# Side-chain swaps in a minibinder for an AlpA family protein

The target was an AlpA family phage regulatory protein from Polymorphobacter glacialis.

Target sequence: MNTAFDEGPRIYRAGQLYNVVGLKRNAIEQRMQQNDFPKPIILGPRSKGWLVHEVHSWLLERKAQRDATGQGHNPCPRPKARAG

Starting binder sequence: NLLLAELAKNPDGQKAINTFHILLMRDGEEEGPDDAARRAQLLAELEALLAKNPKAVEAIAELMKMVPPGYDGPAFREIKRIYRRMRRYWRRAQ

Modelled complex:
């Protein structure tokens, strides 16, 4: 089976999202605080999710940045040097 | 939304926008032991931003318009309560 059957659902739910991006919720939260993750959409009273195309575009951007810089993350301020 | 983009130029406005979306991302999810504490922390951070800067209040007002009228997640209910309290606060301060 290949991943090209994305003609299925257009929405990831939170449980699916974490597995698709390979990140736990706290890591996604940190990216959202840097304005660097697709925003959720509300579809009804108890229905929210993420557009598959936005998540896939985000993943492709990470791949492109890895390939261009040798690192797999968005540019952001370097962490403080650790006391050692 | 042009108004939201203008409000995001303010750092407190941008932080409020980001916090709103994090709260929505977490809203309605199955909660582990730490999730209620994290939600409370995020709500407190949001309230502090709104108390600090009326531009953040305006940003939240714009974001709330984008949520469908029937949505009733617990974090969103708390955001509405915070918004109404802060709107009243700033109205009295004028």
């Amino acid at each position: 089976m290949n991943t090209a059957f994305d003609e299925g659902p257009r929405i990831y739910r939170a449980g699916q999202l974490y597995n698709v991006v390979g990140l736990k919720r706290n890591a996604i939260e940190q990216r959202m605080q840097q304005n660097d993750f697709p925003k959720p959409i509300i579809l009804g009273p108890r229905s929210k999710g993420w557009l598959v195309h936005e998540v896939h575009s985000w993943l492709l951007e990470r791949k492109a940045q890895r390939d261009a810089t040798g690192q797999g993350h968005n540019p952001c301020p370097r962490p403080k040097a650790r006391a050692g | 939304n042009l108004l939201l983009a203008e409000l995001a130029k303010n750092p407190d406005g941008q932080k409020a926008i980001n916090t709103f979306h994090i709260l929505l991302m977490r809203d309605g999810e199955e909660e582990g032991p730490d999730d209620a504490a994290r939600r409370a922390q995020l709500l407190a951070e949001l309230e502090a931003l709104l108390a600090k800067n009326p531009k953040a209040v305006e940003a939240i007002a714009e974001l709330m318009k984008m949520v469908p009228p029937g949505y009733d997640g617990p974090a969103f209910r708390e955001i509405k309560r915070i918004y109404r309290r802060m709107r009243r606060y700033w109205r009295r301060a004028q």

All structures and outcomes below are computed predictions, not measurements.

## Mutant 1

Swapping binder methionine 25 to asparagine gave a much weaker predicted binder than the parent sequence, the best design so far. Met25, in the second helix, had packed against target Arg25, Glu29, Met32 and Trp50, with a backbone hydrogen bond to Lys48. The mutant had no reliable docking position, probably because short, polar asparagine could not fill this largely hydrophobic site.

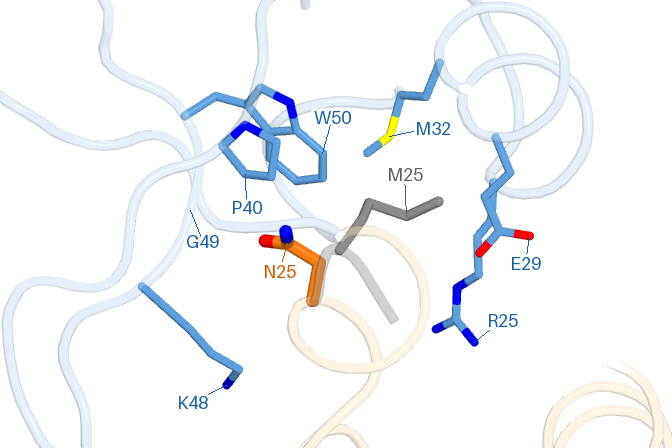
Methionine 25 to asparagine near target Met32, Lys48 and Trp50, with the old side chain gray, the new one orange and target residues blue. Here and below, any dashes link polar atoms that lie close in one sampled model; the description keeps to bonds found in a majority of the models.

## Mutant 2

With asparagine 18 changed to tyrosine, the binder was predicted to bind far less strongly. Asn18, also in the second helix, had rested against target Gln33 and hydrogen-bonded to its backbone. No convincing complex emerged, suggesting that the ring was too bulky here.

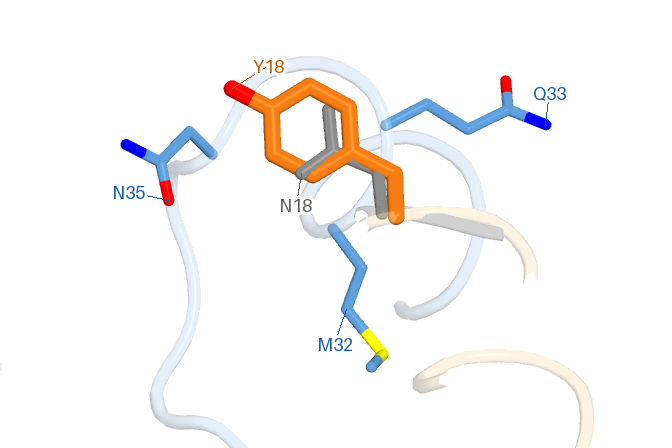
Asparagine 18 to tyrosine near target Met32 and Gln33.

## Mutant 3

The form combining asparagine 1 to serine and histidine 21 to tryptophan gripped the target more tightly in the model and became the parent sequence. Position 1 made no lasting contact either way. Trp21, like His21, packed against target loop residues Lys39 and Pro40. Its larger ring may have covered them better, although the swaps were not tested separately.

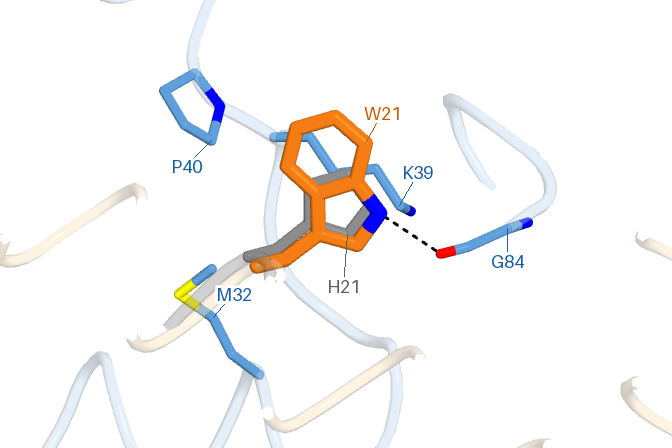
Histidine 21 to tryptophan near target Lys39 and Pro40.

## Mutant 4

Modeling suggested that, on swapping asparagine 18 to threonine, the binder gained affinity, and this swap was carried forward. Thr18 still packed against target Gln33 but lost the hydrogen bond to its backbone. Elsewhere, binder Lys15 and Arg26 gained hydrogen bonds to target Gln33 and Asn26, respectively, and binder Met25 reached target Ile28. Compact threonine may have let the helix settle where tyrosine could not.

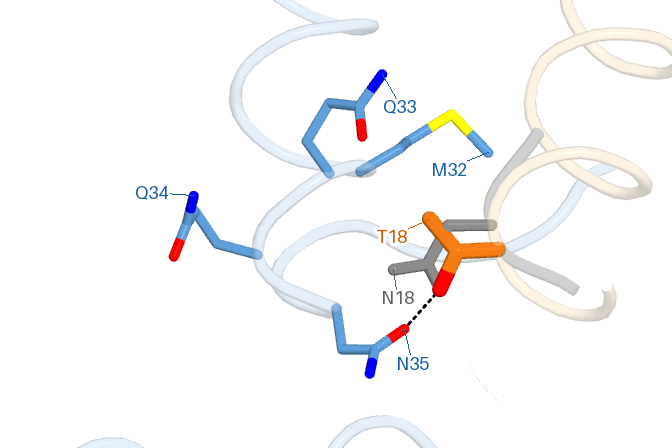
Asparagine 18 to threonine near target Met32 and Gln33.

## Mutant 5

The mutant pairing leucine 24 to tyrosine with methionine 25 to valine was predicted to associate far less readily than the parent sequence. Leu24 had packed against target Ile42, beside the extensive contacts of binder Met25. The mutant could not be placed reliably. Valine may have been too short, or tyrosine too large.

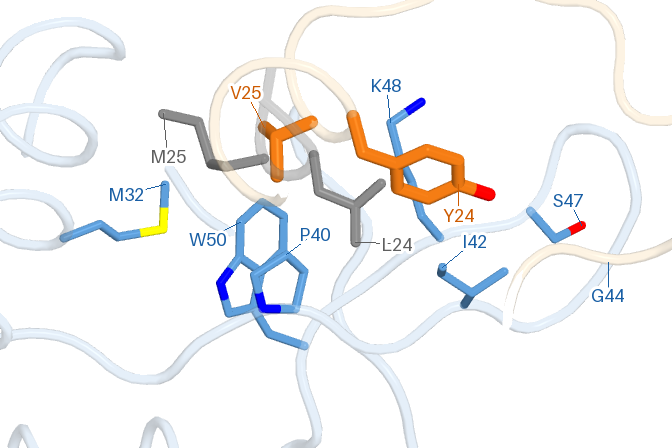
Leucine 24 to tyrosine and methionine 25 to valine near target Met32, Ile42 and Trp50.

## Mutant 6

Swapping leucine 24 to phenylalanine and arginine 38 to glutamine produced a much weaker predicted binder, with no dependable docked structure. Phenylalanine put a ring where leucine had met target Ile42. Neutral glutamine could not reproduce the salt bridge from Arg38, in the third helix, to target Glu29. Either swap could have been responsible.

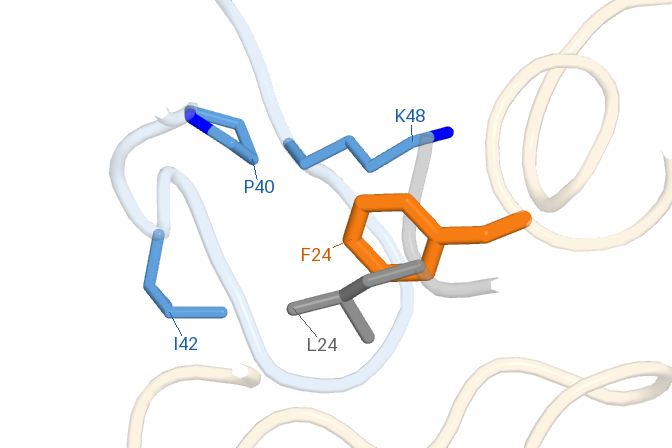
Leucine 24 to phenylalanine near target Pro40, Ile42 and Lys48.

## Mutant 7

After swaps of leucine 42 to proline and proline 68 to isoleucine, the binder was expected to bind far less strongly. Binder Leu42 had only grazed target Glu29, while Pro68 had packed against target Ile42. The mutant's placement was uncertain. Adding proline to the third helix may have distorted it, and removing proline from a loop may have loosened that loop.

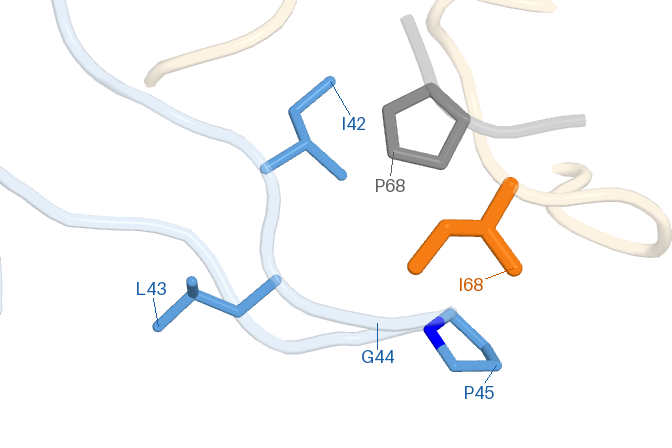
Proline 68 to isoleucine near target Ile42 and Pro45.

## Mutant 8

The form with aspartate 35 to glutamate and valine 67 to isoleucine held the target more tightly in the model and became the parent sequence. Glu35, in the third helix, kept the salt bridge to target Arg25 and added packing against it. In the loop, Ile67 packed against target Ile42, which valine had scarcely reached. Each swap added one carbon, plausibly closing a small gap, but their contributions were not separated.

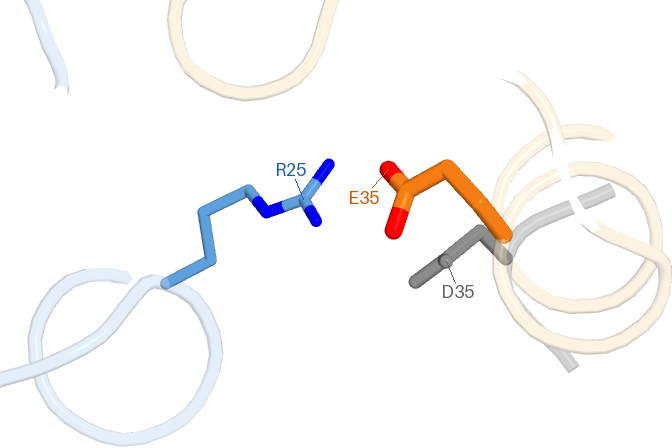
Aspartate 35 to glutamate beside target Arg25.

## Mutant 9

Modeling indicated that, on swapping methionine 25 to leucine, the binder lost much of its affinity. Leu25 retained contacts with target Ile28, Met32, Lys48 and Trp50 but lost Arg25 and Glu29. The hydrogen bond from binder Arg26 to target Asn26 and the salt bridge from binder Glu35 to target Arg25 also disappeared. New packing of binder Thr18 on target Met32 and binder Glu29 on target Ala14 did not compensate. The site apparently needed methionine's reach and flexibility as well as its hydrophobicity.

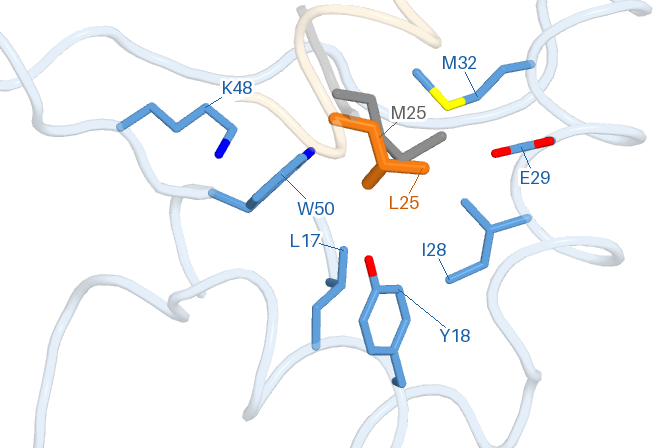
Methionine 25 to leucine near target Ile28, Glu29, Met32 and Trp50.

## Mutant 10

The mutant with arginine 38 to aspartate was predicted to associate far less readily. No credible complex was found. The swap replaced the salt-bridge partner of target Glu29 with a like charge, which probably turned attraction into repulsion.

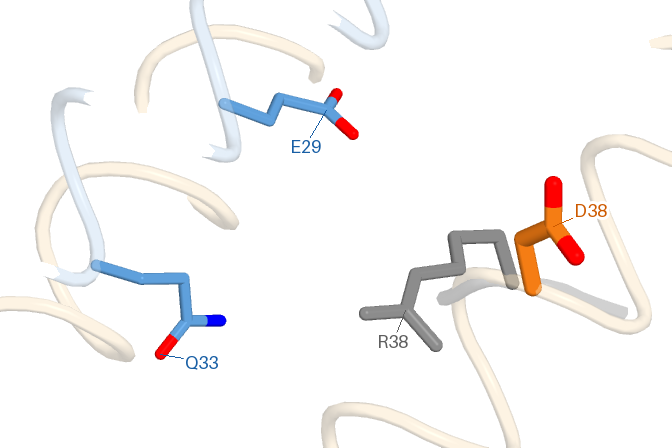
Arginine 38 to aspartate near target Glu29 and Gln33.

## Mutant 11

Swapping glutamate 35 to leucine and glycine 70 to asparagine left a much weaker predicted binder. Leu35 still packed against target Arg25 but could not form the salt bridge. Position 70 only brushed target Pro45, before and after. Binder Met25 also lost target Ile28, and binder Arg26 its hydrogen bond to target Asn26. The missing charge was a plausible cause, though replacing the loop glycine may have contributed.

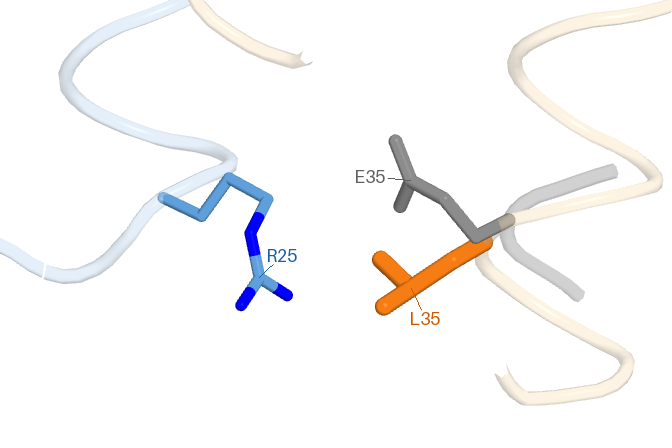
Glutamate 35 to leucine beside target Arg25.

## Mutant 12

With tyrosine 71 changed to glutamine and aspartate 72 to glutamate, the binder was predicted to bind far less strongly. Tyr71 had packed against target Ile42 and Pro45. Asp72 had made backbone hydrogen bonds to target Pro45 and Arg46, plus a salt bridge to Arg46. The mutant lacked a trustworthy binding position. Losing the ring or lengthening the acid could have disturbed this loop's fit.

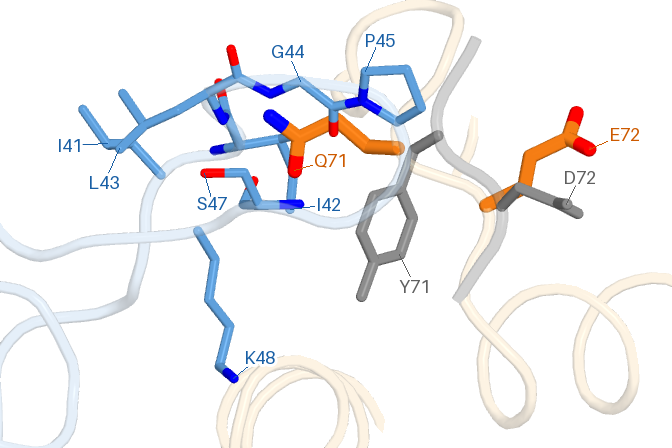
Tyrosine 71 to glutamine and aspartate 72 to glutamate, laid onto the parent's pose near target Ile42 and Pro45.

## Mutant 13

The form with lysine 15 to glutamine and glutamate 35 to aspartate gripped about as tightly in the model, and the parent sequence was retained. Gln15 hydrogen-bonded to target Gln33, which Lys15 had by then only skimmed. Asp35 kept the salt bridge to target Arg25 without the packing, and binder Glu30 gained a backbone hydrogen bond to that arginine. Either acid seemed workable, although gains and losses may have canceled.

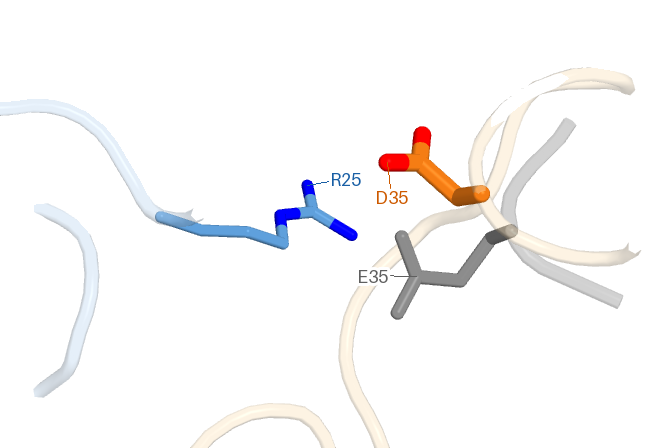
Glutamate 35 to aspartate beside target Arg25.

## Mutant 14

Modeling suggested that, on swapping leucine 42 to phenylalanine and tyrosine 71 to phenylalanine, the binder lost affinity sharply and no longer docked reliably. Leu42 had made little contact with target Glu29, and Phe71 preserved the ring that had met target Ile42 and Pro45. The old contacts did not explain the loss. The missing hydroxyl or crowding in the third helix may have mattered.

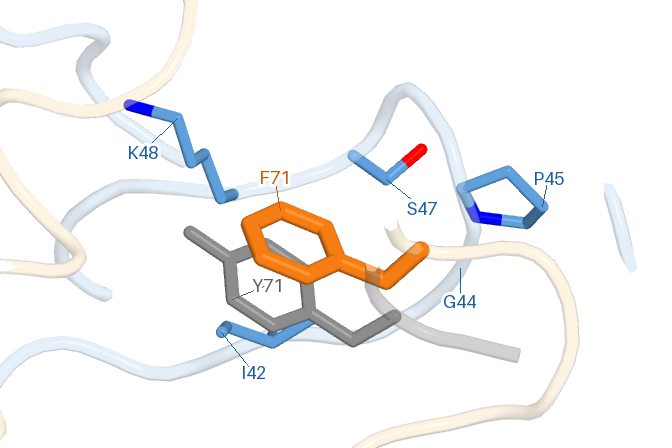
Tyrosine 71 to phenylalanine near target Ile42 and Pro45.

## Mutant 15

The mutant pairing glutamate 29 to glutamine with tyrosine 71 to histidine was predicted to associate far less readily, and its placement was unresolved. Binder Glu29, in a loop, had no persistent target contact in the parent sequence. A poorer fit of the smaller, more polar histidine against target Ile42 and Pro45 was therefore the likelier cause, though unproven.

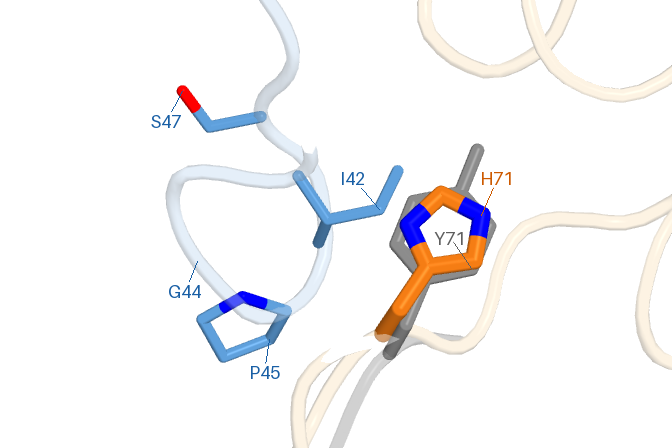
Tyrosine 71 to histidine, laid onto the parent's pose near target Ile42 and Pro45.

## Mutant 16

Swapping glutamate 29 to aspartate and glutamate 35 to proline yielded a weaker predicted binder. Neither residue at binder position 29 held a steady contact, while Pro35 lost both the packing and the salt bridge with target Arg25. Binder Thr18 also left target Gln33, binder Asp72 lost its backbone hydrogen bond to target Arg46, and binder Arg77 moved away from that like charge. Losing the acid at position 35 may have shifted the interface.

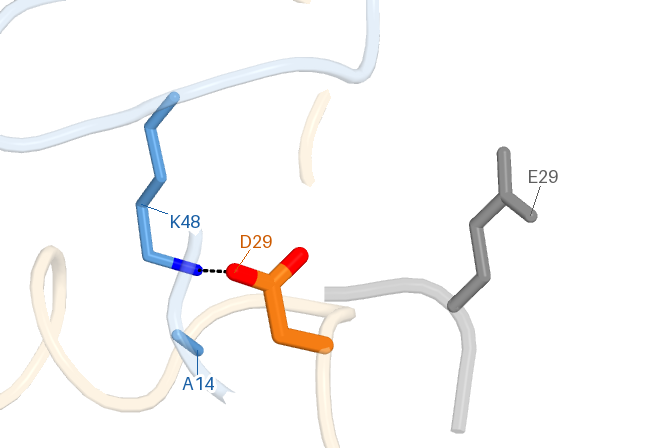
Glutamate 29 to aspartate near target Ala14 and Lys48, with the old binder laid onto the new pose.

## Mutant 17

With isoleucine 22 changed to phenylalanine and arginine 38 to aspartate, the binder was expected to bind far less strongly, and no reliable complex emerged. Ile22 had packed against target Glu29, Met32 and Gln33. Because the charge reversal at position 38 had already caused a large predicted loss alone, the effect of phenylalanine remained unknown.

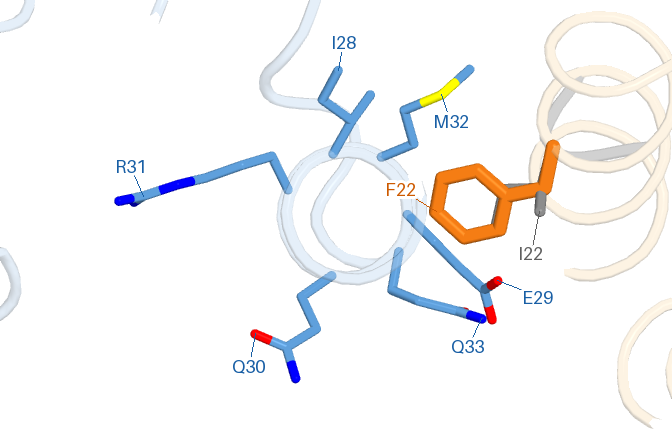
Isoleucine 22 to phenylalanine, laid onto the parent's pose near target Glu29, Met32 and Gln33.

## The best design and what the predictions favored

Mutant 8 was the best design, carrying Ser1, Thr18, Trp21, Glu35 and Ile67. Its modeled interface was confident, and its predicted binding far exceeded that of the starting binder.

Final binder sequence: SLLLAELAKNPDGQKAITTFWILLMRDGEEEGPDEAARRAQLLAELEALLAKNPKAVEAIAELMKMIPPGYDGPAFREIKRIYRRMRRYWRRAQ

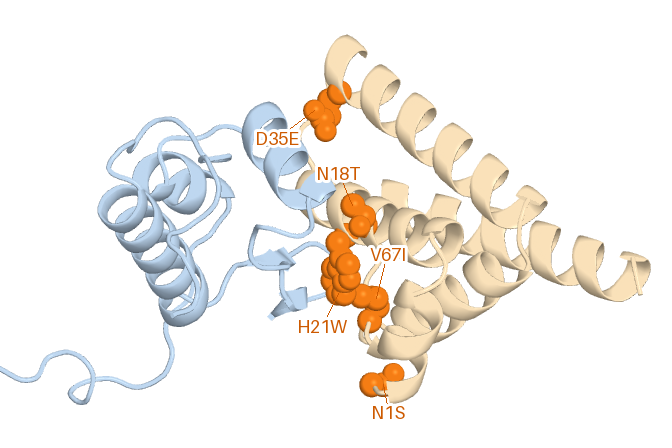
The final complex, with the target pale blue, the binder pale orange and side chains that differ from the start as orange spheres.

The predictions favored a second helix centered on long, flexible Met25, reaching target Ile28, Met32 and Trp50. Beside it, the best design had a compact residue at position 18 against target Gln33, a large ring at 21 over target Lys39 and Pro40, and Ile22 against the target helix.

They also favored complementary charges: an acid at binder position 35 for target Arg25, and arginines at 26 and 38 for target Glu29. In the binder loop, Ile67, Pro68 and Tyr71 covered target Ile42, with Tyr71 extending to Pro45 and Asp72 pairing with target Arg46.

The clearest changes to avoid were shorter or branched replacements for Met25, a bulky ring at 18 and a negative charge at 38. Rings at 24, prolines in the third helix, loss of the acid at 35 and replacement of Tyr71 also accompanied weaker predicted binding, but were tested only alongside other swaps.